Mutating a nanobody against an ABM domain protein

The target is an ABM domain-containing protein from Rhodobacterales: MPEIRRTIMNTFKDVQECQMFVMILKQKWSEFDIKLKDKLTVEIATDVADPCKHTAYVTAKSVEDFKLVEEWARKEVLPLRNKFAPKNNTFTCELDARFEFGGG

The starting nanobody, numbered sequentially along its chain: EVQLVESGGGLVQAGGFLRLSCELRGSTVEDYYVAWFRQAPGKEREFVAGMGDDADYAEFVKGRFTISRDNAKSTVYLQMSSLKPEDTAIYFCARGAGWFPYRREDFFDYWGRGTQVTVSS

Computed backbone of the complex, before any changes:
């Protein structure tokens, strides 16, 4: 079963809005409590070159789990996004490959 | 409890116009991605157009079809123009689990029963 990965990029008008959005987003995800079949990975990051840009990555092991996460995000995240109205670019993909390297 | 009801299909001559409607009962429309799919006899169901924050179109209908929505009526429309015999299909509307766009059927939770569009030469 291919993993489903959503990649979200948001660009804000200024650093303060980006920082506030990211702070609230982290709080929302820390409260995530939906029963899923498999593990979910959520990663939230800020662009090292432009502090007005942040990304988020949501990786689910199945479409079924992904749809449960989507409904939660619609209730908990969409209002936040609409309030700040950043420039948004979003992709939903099947994961083709994963490589891990290093001394591990 | 969530129900999608298509209407507006029919028989039309090539080059003609139709407007399909999809009413979402028991659901808002503005918080969800809503899309139209179609299925011709013996063929797989295929994405036609979708409406979220922006409109999205399959390449084969770009410039001929327009998707729009009326939030107060919880309805999504597909305005079809320059219709061709190859547009003949059952047209289905579908609602996703979230607001971001998808083109794959398995991302949609609710489906209408479909409305027939037949384009004669």
């Amino acid at each position: 079963m291919p993993e489903i990965r959503r990649t979200i990029m948001n660009t804000f008008k200024d650093v303060q809005e980006c920082q506030m959005f990211v702070m609230i987003l982290k709080q929302k995800w820390s409260e995530f409590d939906i029963k899923l079949k498999d593990k979910l990975t959520v990663e939230i990051a800020t662009d090292v070159a432009d502090p007005c840009k942040h990304t988020a990555y949501v990786t689910a092991k199945s479409v079924e789990d992904f749809k449960l996460v989507e409904e939660w995000a619609r209730k908990e995240v969409l209002p936040l996004r609409n309030k700040f109205a950043p420039k948004n670019n979003t992709f939903t993909c099947e994961l083709d490959a994963r490589f891990e390297f290093g001394g591990g | 409890e969530v129900q999608l009801v298509e209407s507006g299909g029919g028989l039309v001559q090539a080059g003609g116009f139709l407007r399909l409607s999809c009413e979402l009962r028991g659901s808002t429309v503005e918080d969800y991605y809503v899309a139209w799919f179609r299925q011709a006899p013996g063929k797989e169901r295929e994405f036609v157009a979708g409406m979220g924050d922006d409109a999205d179109y399959a390449e084969f209908v770009k410039g001929r079809f327009t998707i729009s929505r009326d939030n107060a009526k919880s309805t999504v429309y597909l305005q079809m123009s320059s219709l061709k015999p190859e547009d003949t299909a059952i047209y289905f509307c579908a609602r996703g689990a979230g607001w971001f766009p998808y083109r794959r059927e398995d991302f949609f939770d609710y489906w209408g029963r479909g409305t027939q569009v037949t384009v004669s030469s």

All structures and outcomes here are computed, so every statement about binding is a prediction rather than a measurement.

1. The nanobody's G52, in CDR2, makes no lasting contact with the target. Is there room for G52L? Prediction: the variant ranks lower than the parent sequence, here the starting design, and has no reliable docking pose. Contacts do not explain this, though the loop may need glycine's small size or backbone freedom.

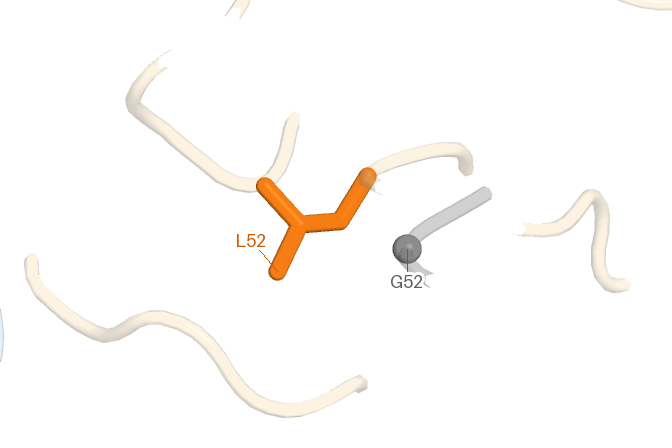
Close-up of G52L, with the old side chain gray and the new one orange; target residues, blue in these close-ups, are too distant to appear here. The close-ups each come from a single predicted structure, whose polar contacts are dashed; the text counts only contacts that most of the models share.

2. In CDR3, F100 rests against the target's strand residues R6 and T90. What happens when F100I trades the ring for a branched hydrocarbon? Prediction: the modelled interaction is about the same, and the parent stays. I100 keeps the contact with T90, lies against the target's E70 and hydrogen bonds to it through the backbone, while the nanobody's Y102 gains contact with the target's T92. These gains may offset the lost R6 contact.

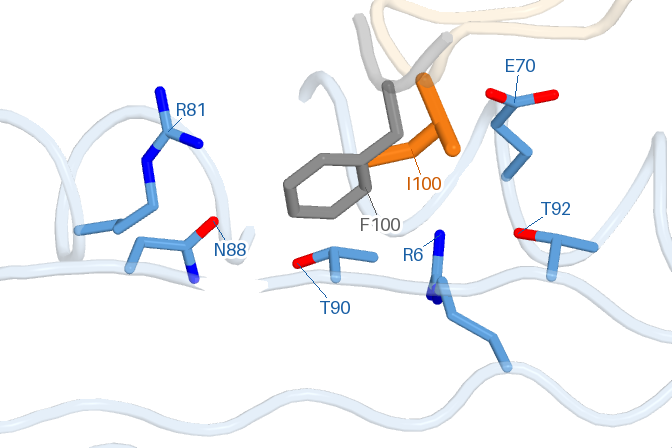
F100I with the target's R6, E70, R81, N88, T90 and T92.

3. D53, in CDR2, forms a salt bridge with the target's R81. How does the design fare with the neutral serine of D53S? Prediction: its rank is essentially unchanged, so the parent is kept. S53 has no persistent contact with the target. The bridge seems to add little, perhaps because water competes well for these charges.

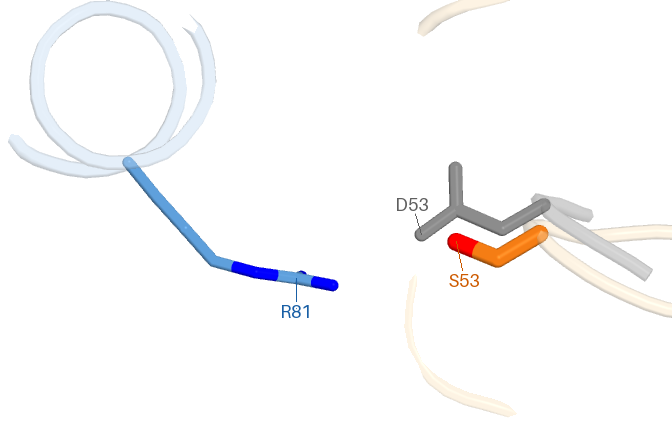
D53S with the target's R81.

4. F107, in CDR3, sits against a hydrophobic patch formed by the target's I4, V63 and F66. Can the proline of F107P serve here? Prediction: the modelled interaction gets much weaker, and no pose can be trusted. Proline offers far less surface than phenylalanine and restricts the backbone, either of which could unseat the loop.

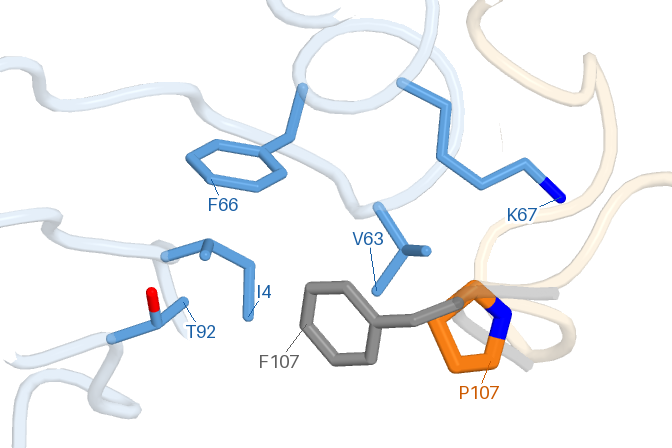
F107P laid onto the parent's pose, with the target's I4, V63, F66, K67 and T92.

5. Its neighbor D106 touches the target's V63 and makes a backbone hydrogen bond to the target's K67. Does D106S make a difference? Prediction: it is expected to hurt badly, leaving the placement of the nanobody uncertain. Serine has the same backbone groups, so the aspartate side chain probably matters, perhaps by shaping the loop.

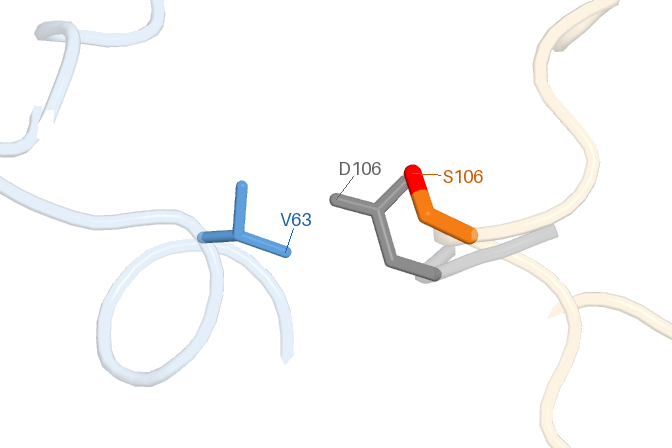
D106S with the target's V63.

6. G98, in CDR3, only grazes the target's E70. What does G98R do by placing a positive charge near that glutamate? Prediction: the variant ranks far lower, with no dependable pose. Opposite charges attract, but there may be no space for arginine at this point in the loop.

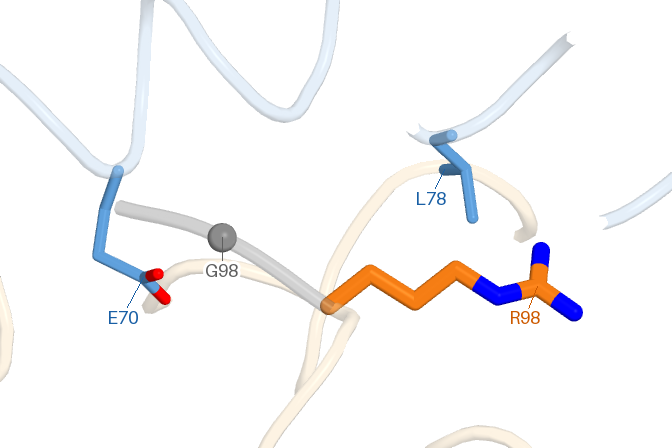
G98R laid onto the parent's pose, with the target's E70 and L78.

7. Lysine has a smaller charged tip than arginine. How does G98K compare with the parent's glycine and its faint contact with the target's E70? Prediction: the modelled interaction is again much weaker, and the docking is unresolved. Either positive charge or the presence of a side chain could be responsible.

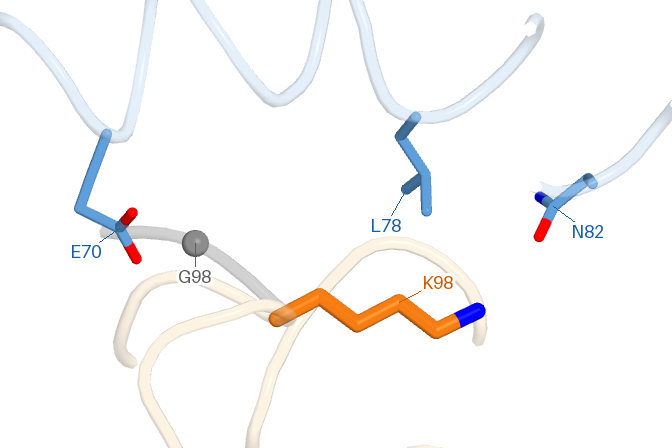
G98K laid onto the parent's pose, with the target's E70, L78 and N82.

8. F108, in CDR3, merely brushes the target's K67. What follows when F108D puts an acid in its place? Prediction: a large drop in rank, without a credible pose. So faint a contact cannot explain the loss. The ring may instead support CDR3 within the nanobody, a job aspartate would do poorly.

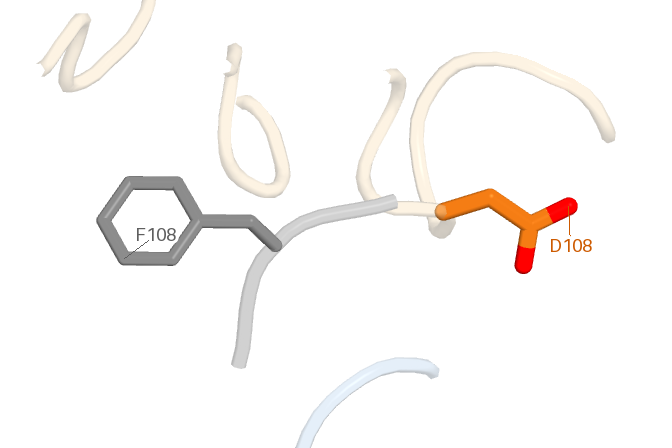
F108D laid onto the parent's pose, with no target residue near enough to be drawn.

9. Return to D106, which meets the target's V63 and K67. What if D106K reverses its charge? Prediction: the mutation is expected to hurt severely, and the complex has no well-defined pose. Repulsion from K67 could contribute, but neutral serine also ranks far lower, so losing aspartate is the simpler explanation.

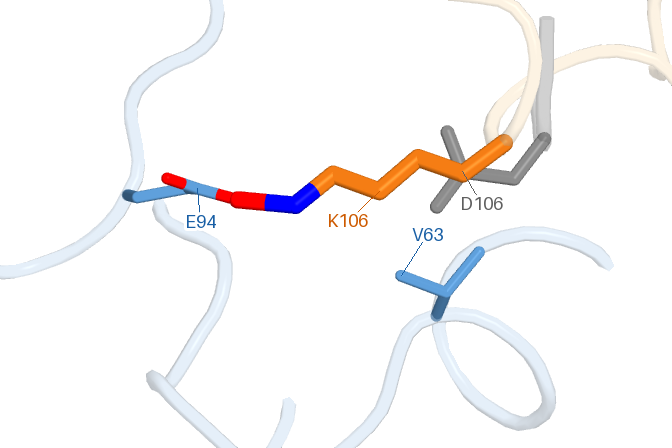
D106K with the target's V63 and E94.

10. G98Y brings an uncharged ring to the glycine that skims the target's E70. How is it received? Prediction: it ranks far below the parent, with no convincing pose. Since charged and aromatic replacements fare alike, the position probably needs glycine's compactness or flexibility.

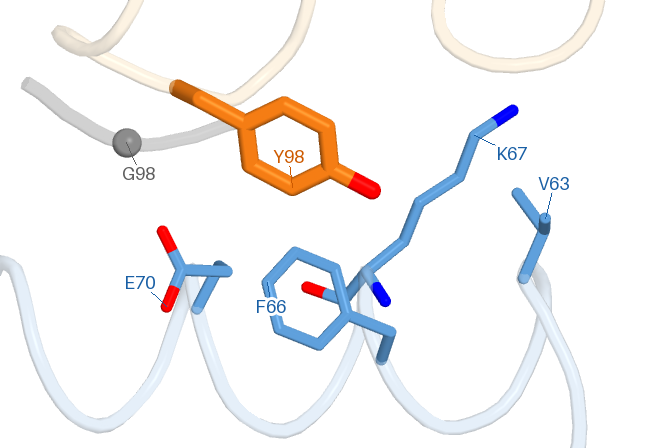
G98Y with the target's V63, F66, K67 and E70.

11. Y102, in CDR3, hydrogen bonds to the target's E70. What comes of the smaller ring of Y102H? Prediction: the modelled interaction gets stronger, and this variant becomes the parent sequence. H102 hydrogen bonds to both R6 and E70 of the target and lies against E70 and T92. Histidine can donate at one ring nitrogen and accept at the other, which plausibly suits a site between an acid and a base.

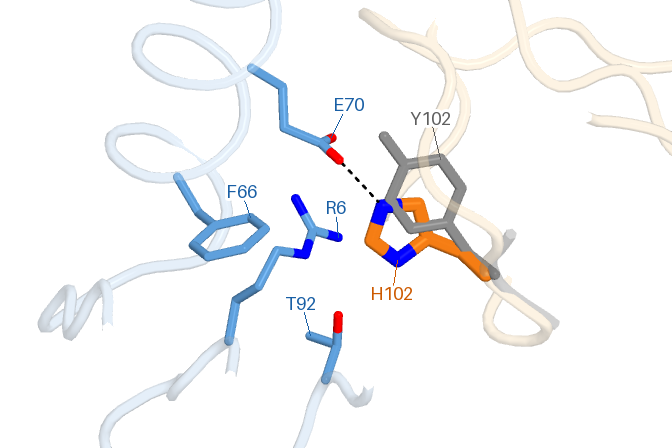
Y102H with the target's R6, F66, E70 and T92.

12. D109, in CDR3, forms a salt bridge with the target's K67. What is the effect of D109S? Prediction: the variant ranks higher, and Y102H/D109S is carried forward as the parent. S109 hardly touches K67, but the nanobody's F108 gains a backbone hydrogen bond to that lysine, and its D31 gains a salt bridge with the target's R74. Releasing K67 may let the interface settle into a better arrangement.

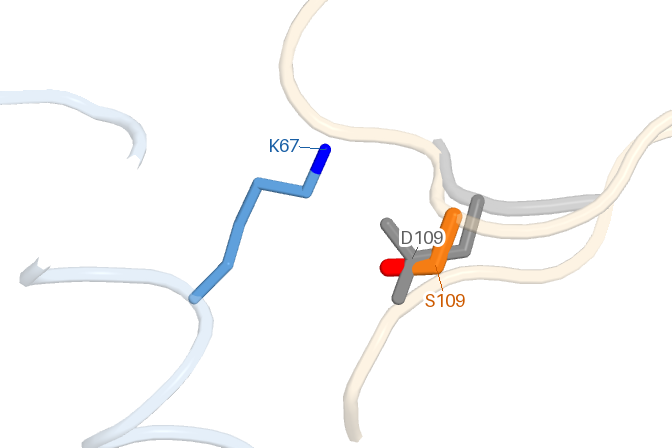
D109S with the target's K67.

13. F100 still lies against the target's R6 and T90. Is the methyl group of F100A enough? Prediction: the modelled interaction weakens. A100 makes only glancing contact with the target's R6 and E70, and the nanobody's D31 loses touch with the target's L78. Given that isoleucine holds its own in the earlier parent, the position seems to need hydrophobic bulk, though not necessarily a ring.

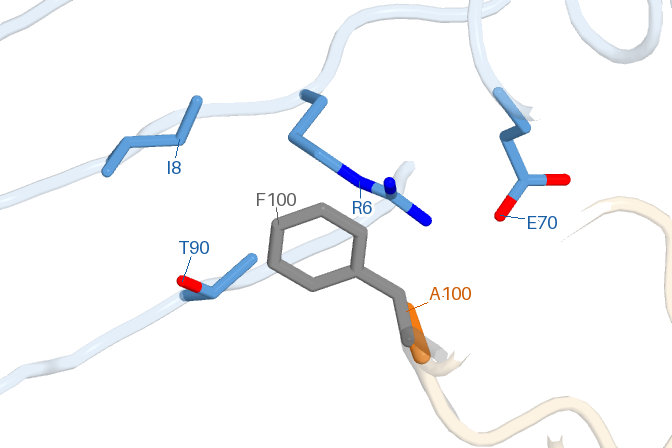
F100A with the target's R6, I8, E70 and T90.

14. Y32, in CDR1, both leans on the target's R74 and hydrogen bonds to it. Where does Y32H rank? Prediction: about level with the parent, which is retained. H32 keeps both kinds of contact, although the nanobody's D31 slips off the target's L78. Either polar ring appears able to partner this arginine.

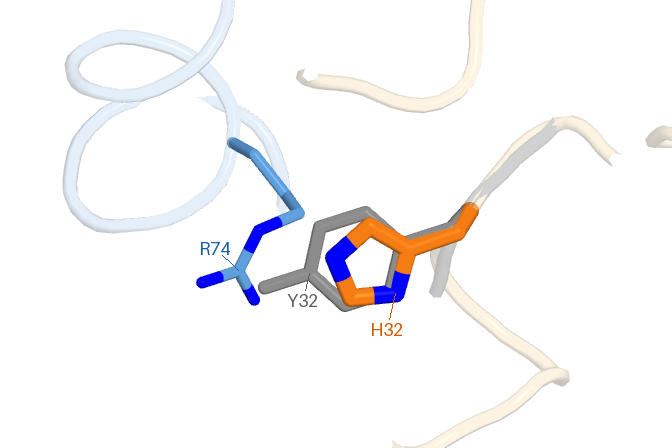
Y32H with the target's R74.

15. D106P puts a rigid residue where aspartate contacts the target's V63 and, through its backbone, K67. How does the loop respond? Prediction: the mutation is expected to hurt. P106 keeps the backbone bond to K67 but loses the V63 contact. Serine, lysine and proline all rank below their parents, suggesting that aspartate supplies a fit or loop shape that they lack.

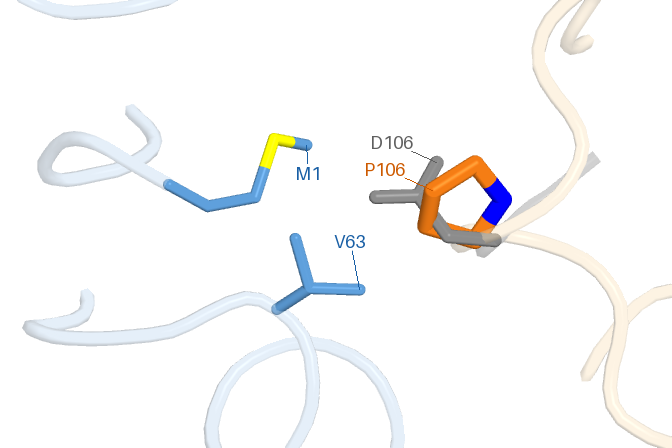
D106P with the target's M1 and V63.

16. In the current parent, F107 contacts the target's I4, V63, F66 and T92. What does the added hydroxyl of F107Y change? Prediction: the variant ranks lower. Y107 stays on I4, V63 and F66 but loses T92, and the nanobody's D106 loses V63. The hydroxyl makes no hydrogen bond to the target and may displace the ring. Together with the proline result, this suggests a close fit to phenylalanine.

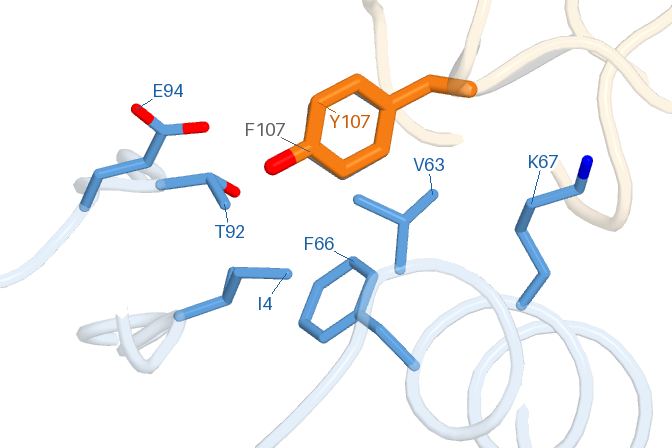
F107Y with the target's I4, V63, F66, K67, T92 and E94.

17. Y32 meets the target's R74 with a ring and a hydrogen bond. What if Y32D offers a negative charge instead? Prediction: the modelled interaction gets weaker. D32 forms a salt bridge with R74, but the nanobody loses its bridges from D31 to R74 and from D53 to the target's R81, along with H102's hydrogen bond to the target's E70. The nanobody's R95 and A97 now reach the target's E71, R95 through a salt bridge, yet R95 also sits near the like charge of R74. A ring at position 32, whether tyrosine or histidine, probably helps keep the interface aligned.

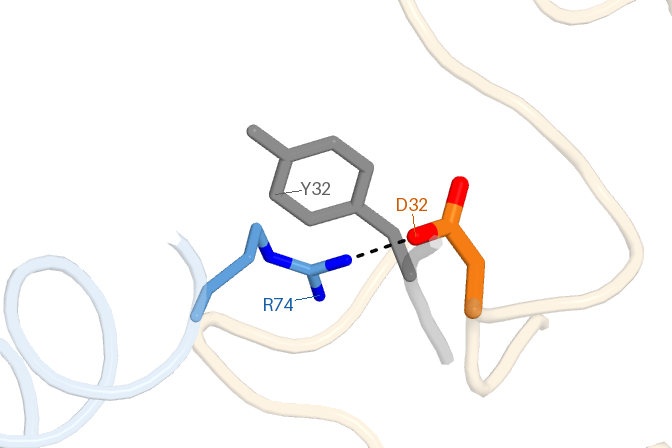
Y32D with the target's R74.

18. A97, in CDR3, nestles against the target's K67. How does the much larger side chain of A97Y fare? Prediction: it is expected to hurt greatly, and no trustworthy pose emerges. As at neighboring G98, the loop probably runs too close to the target's helix to accept bulk.

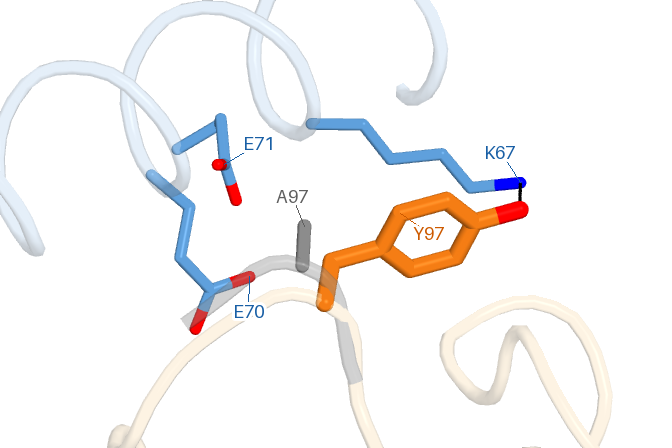
A97Y with the target's K67, E70 and E71.

19. D31, in CDR1, touches the target's R74 and L78 and forms a salt bridge with R74. With both a charged and a hydrophobic partner nearby, what does D31I do? Prediction: the variant ranks far lower. I31 still touches both residues, and the nanobody's F100 gains a backbone hydrogen bond to the target's E70, but the bridge is gone. The acid likely matters here, although the contacts alone may not account for so large a loss.

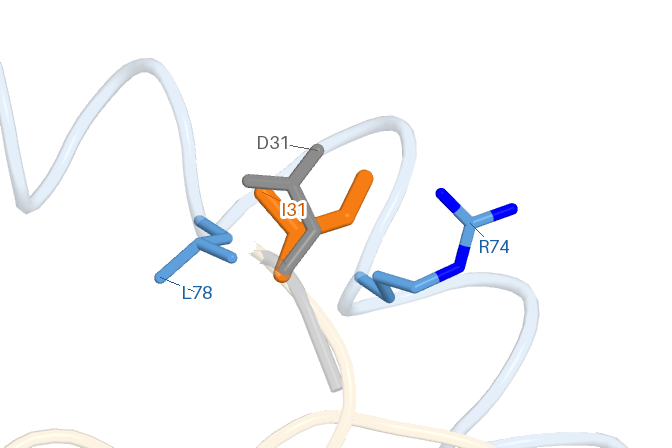
D31I with the target's R74 and L78.

The best design overall is Y102H/D109S, which ranks far higher than the start and has a moderately confident predicted interface: EVQLVESGGGLVQAGGFLRLSCELRGSTVEDYYVAWFRQAPGKEREFVAGMGDDADYAEFVKGRFTISRDNAKSTVYLQMSSLKPEDTAIYFCARGAGWFPHRREDFFSYWGRGTQVTVSS

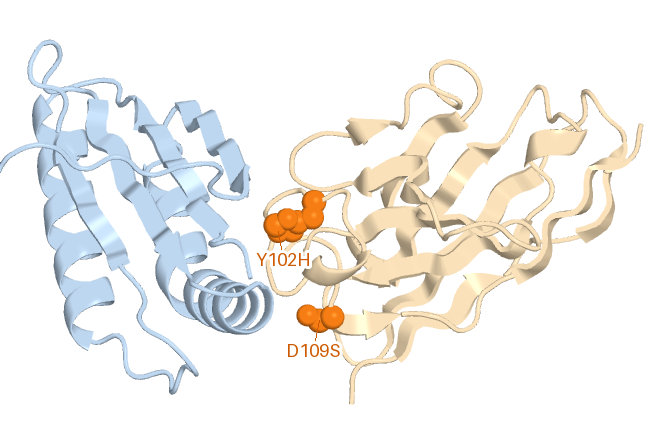
The whole final complex, with the target pale blue, the nanobody pale orange and the side chains of H102 and S109 as orange spheres.

What, then, does this target want from a binder? The predictions favor a CDR3 that spans its helical and strand surfaces. They favor phenylalanine at nanobody position 107 against the target's I4, V63, F66 and T92, and a bulky hydrophobic residue at 100 near the target's T90. Histidine is preferred to tyrosine at 102, where it links the target's R6 and E70. Around the target's K67, the favored arrangement has the nanobody's D106 and F108 making backbone hydrogen bonds, with serine rather than aspartate at 109. The target's R74 is best met from CDR1, by an acid at 31 and a polar ring at 32.

The nanobody's W99 lies across the target's A73, R74, L78 and R81, and its R104 pairs with the target's E94, but neither is mutated, so their importance is untested. The predictions argue against enlarging the nanobody's G52, A97 or G98, replacing D106 or F107, shrinking F100 to alanine, or putting an acid at 32 or 108. They also judge each salt bridge by its setting: the one from D31 appears valuable, the one from D53 dispensable, and the one from D109 better given up.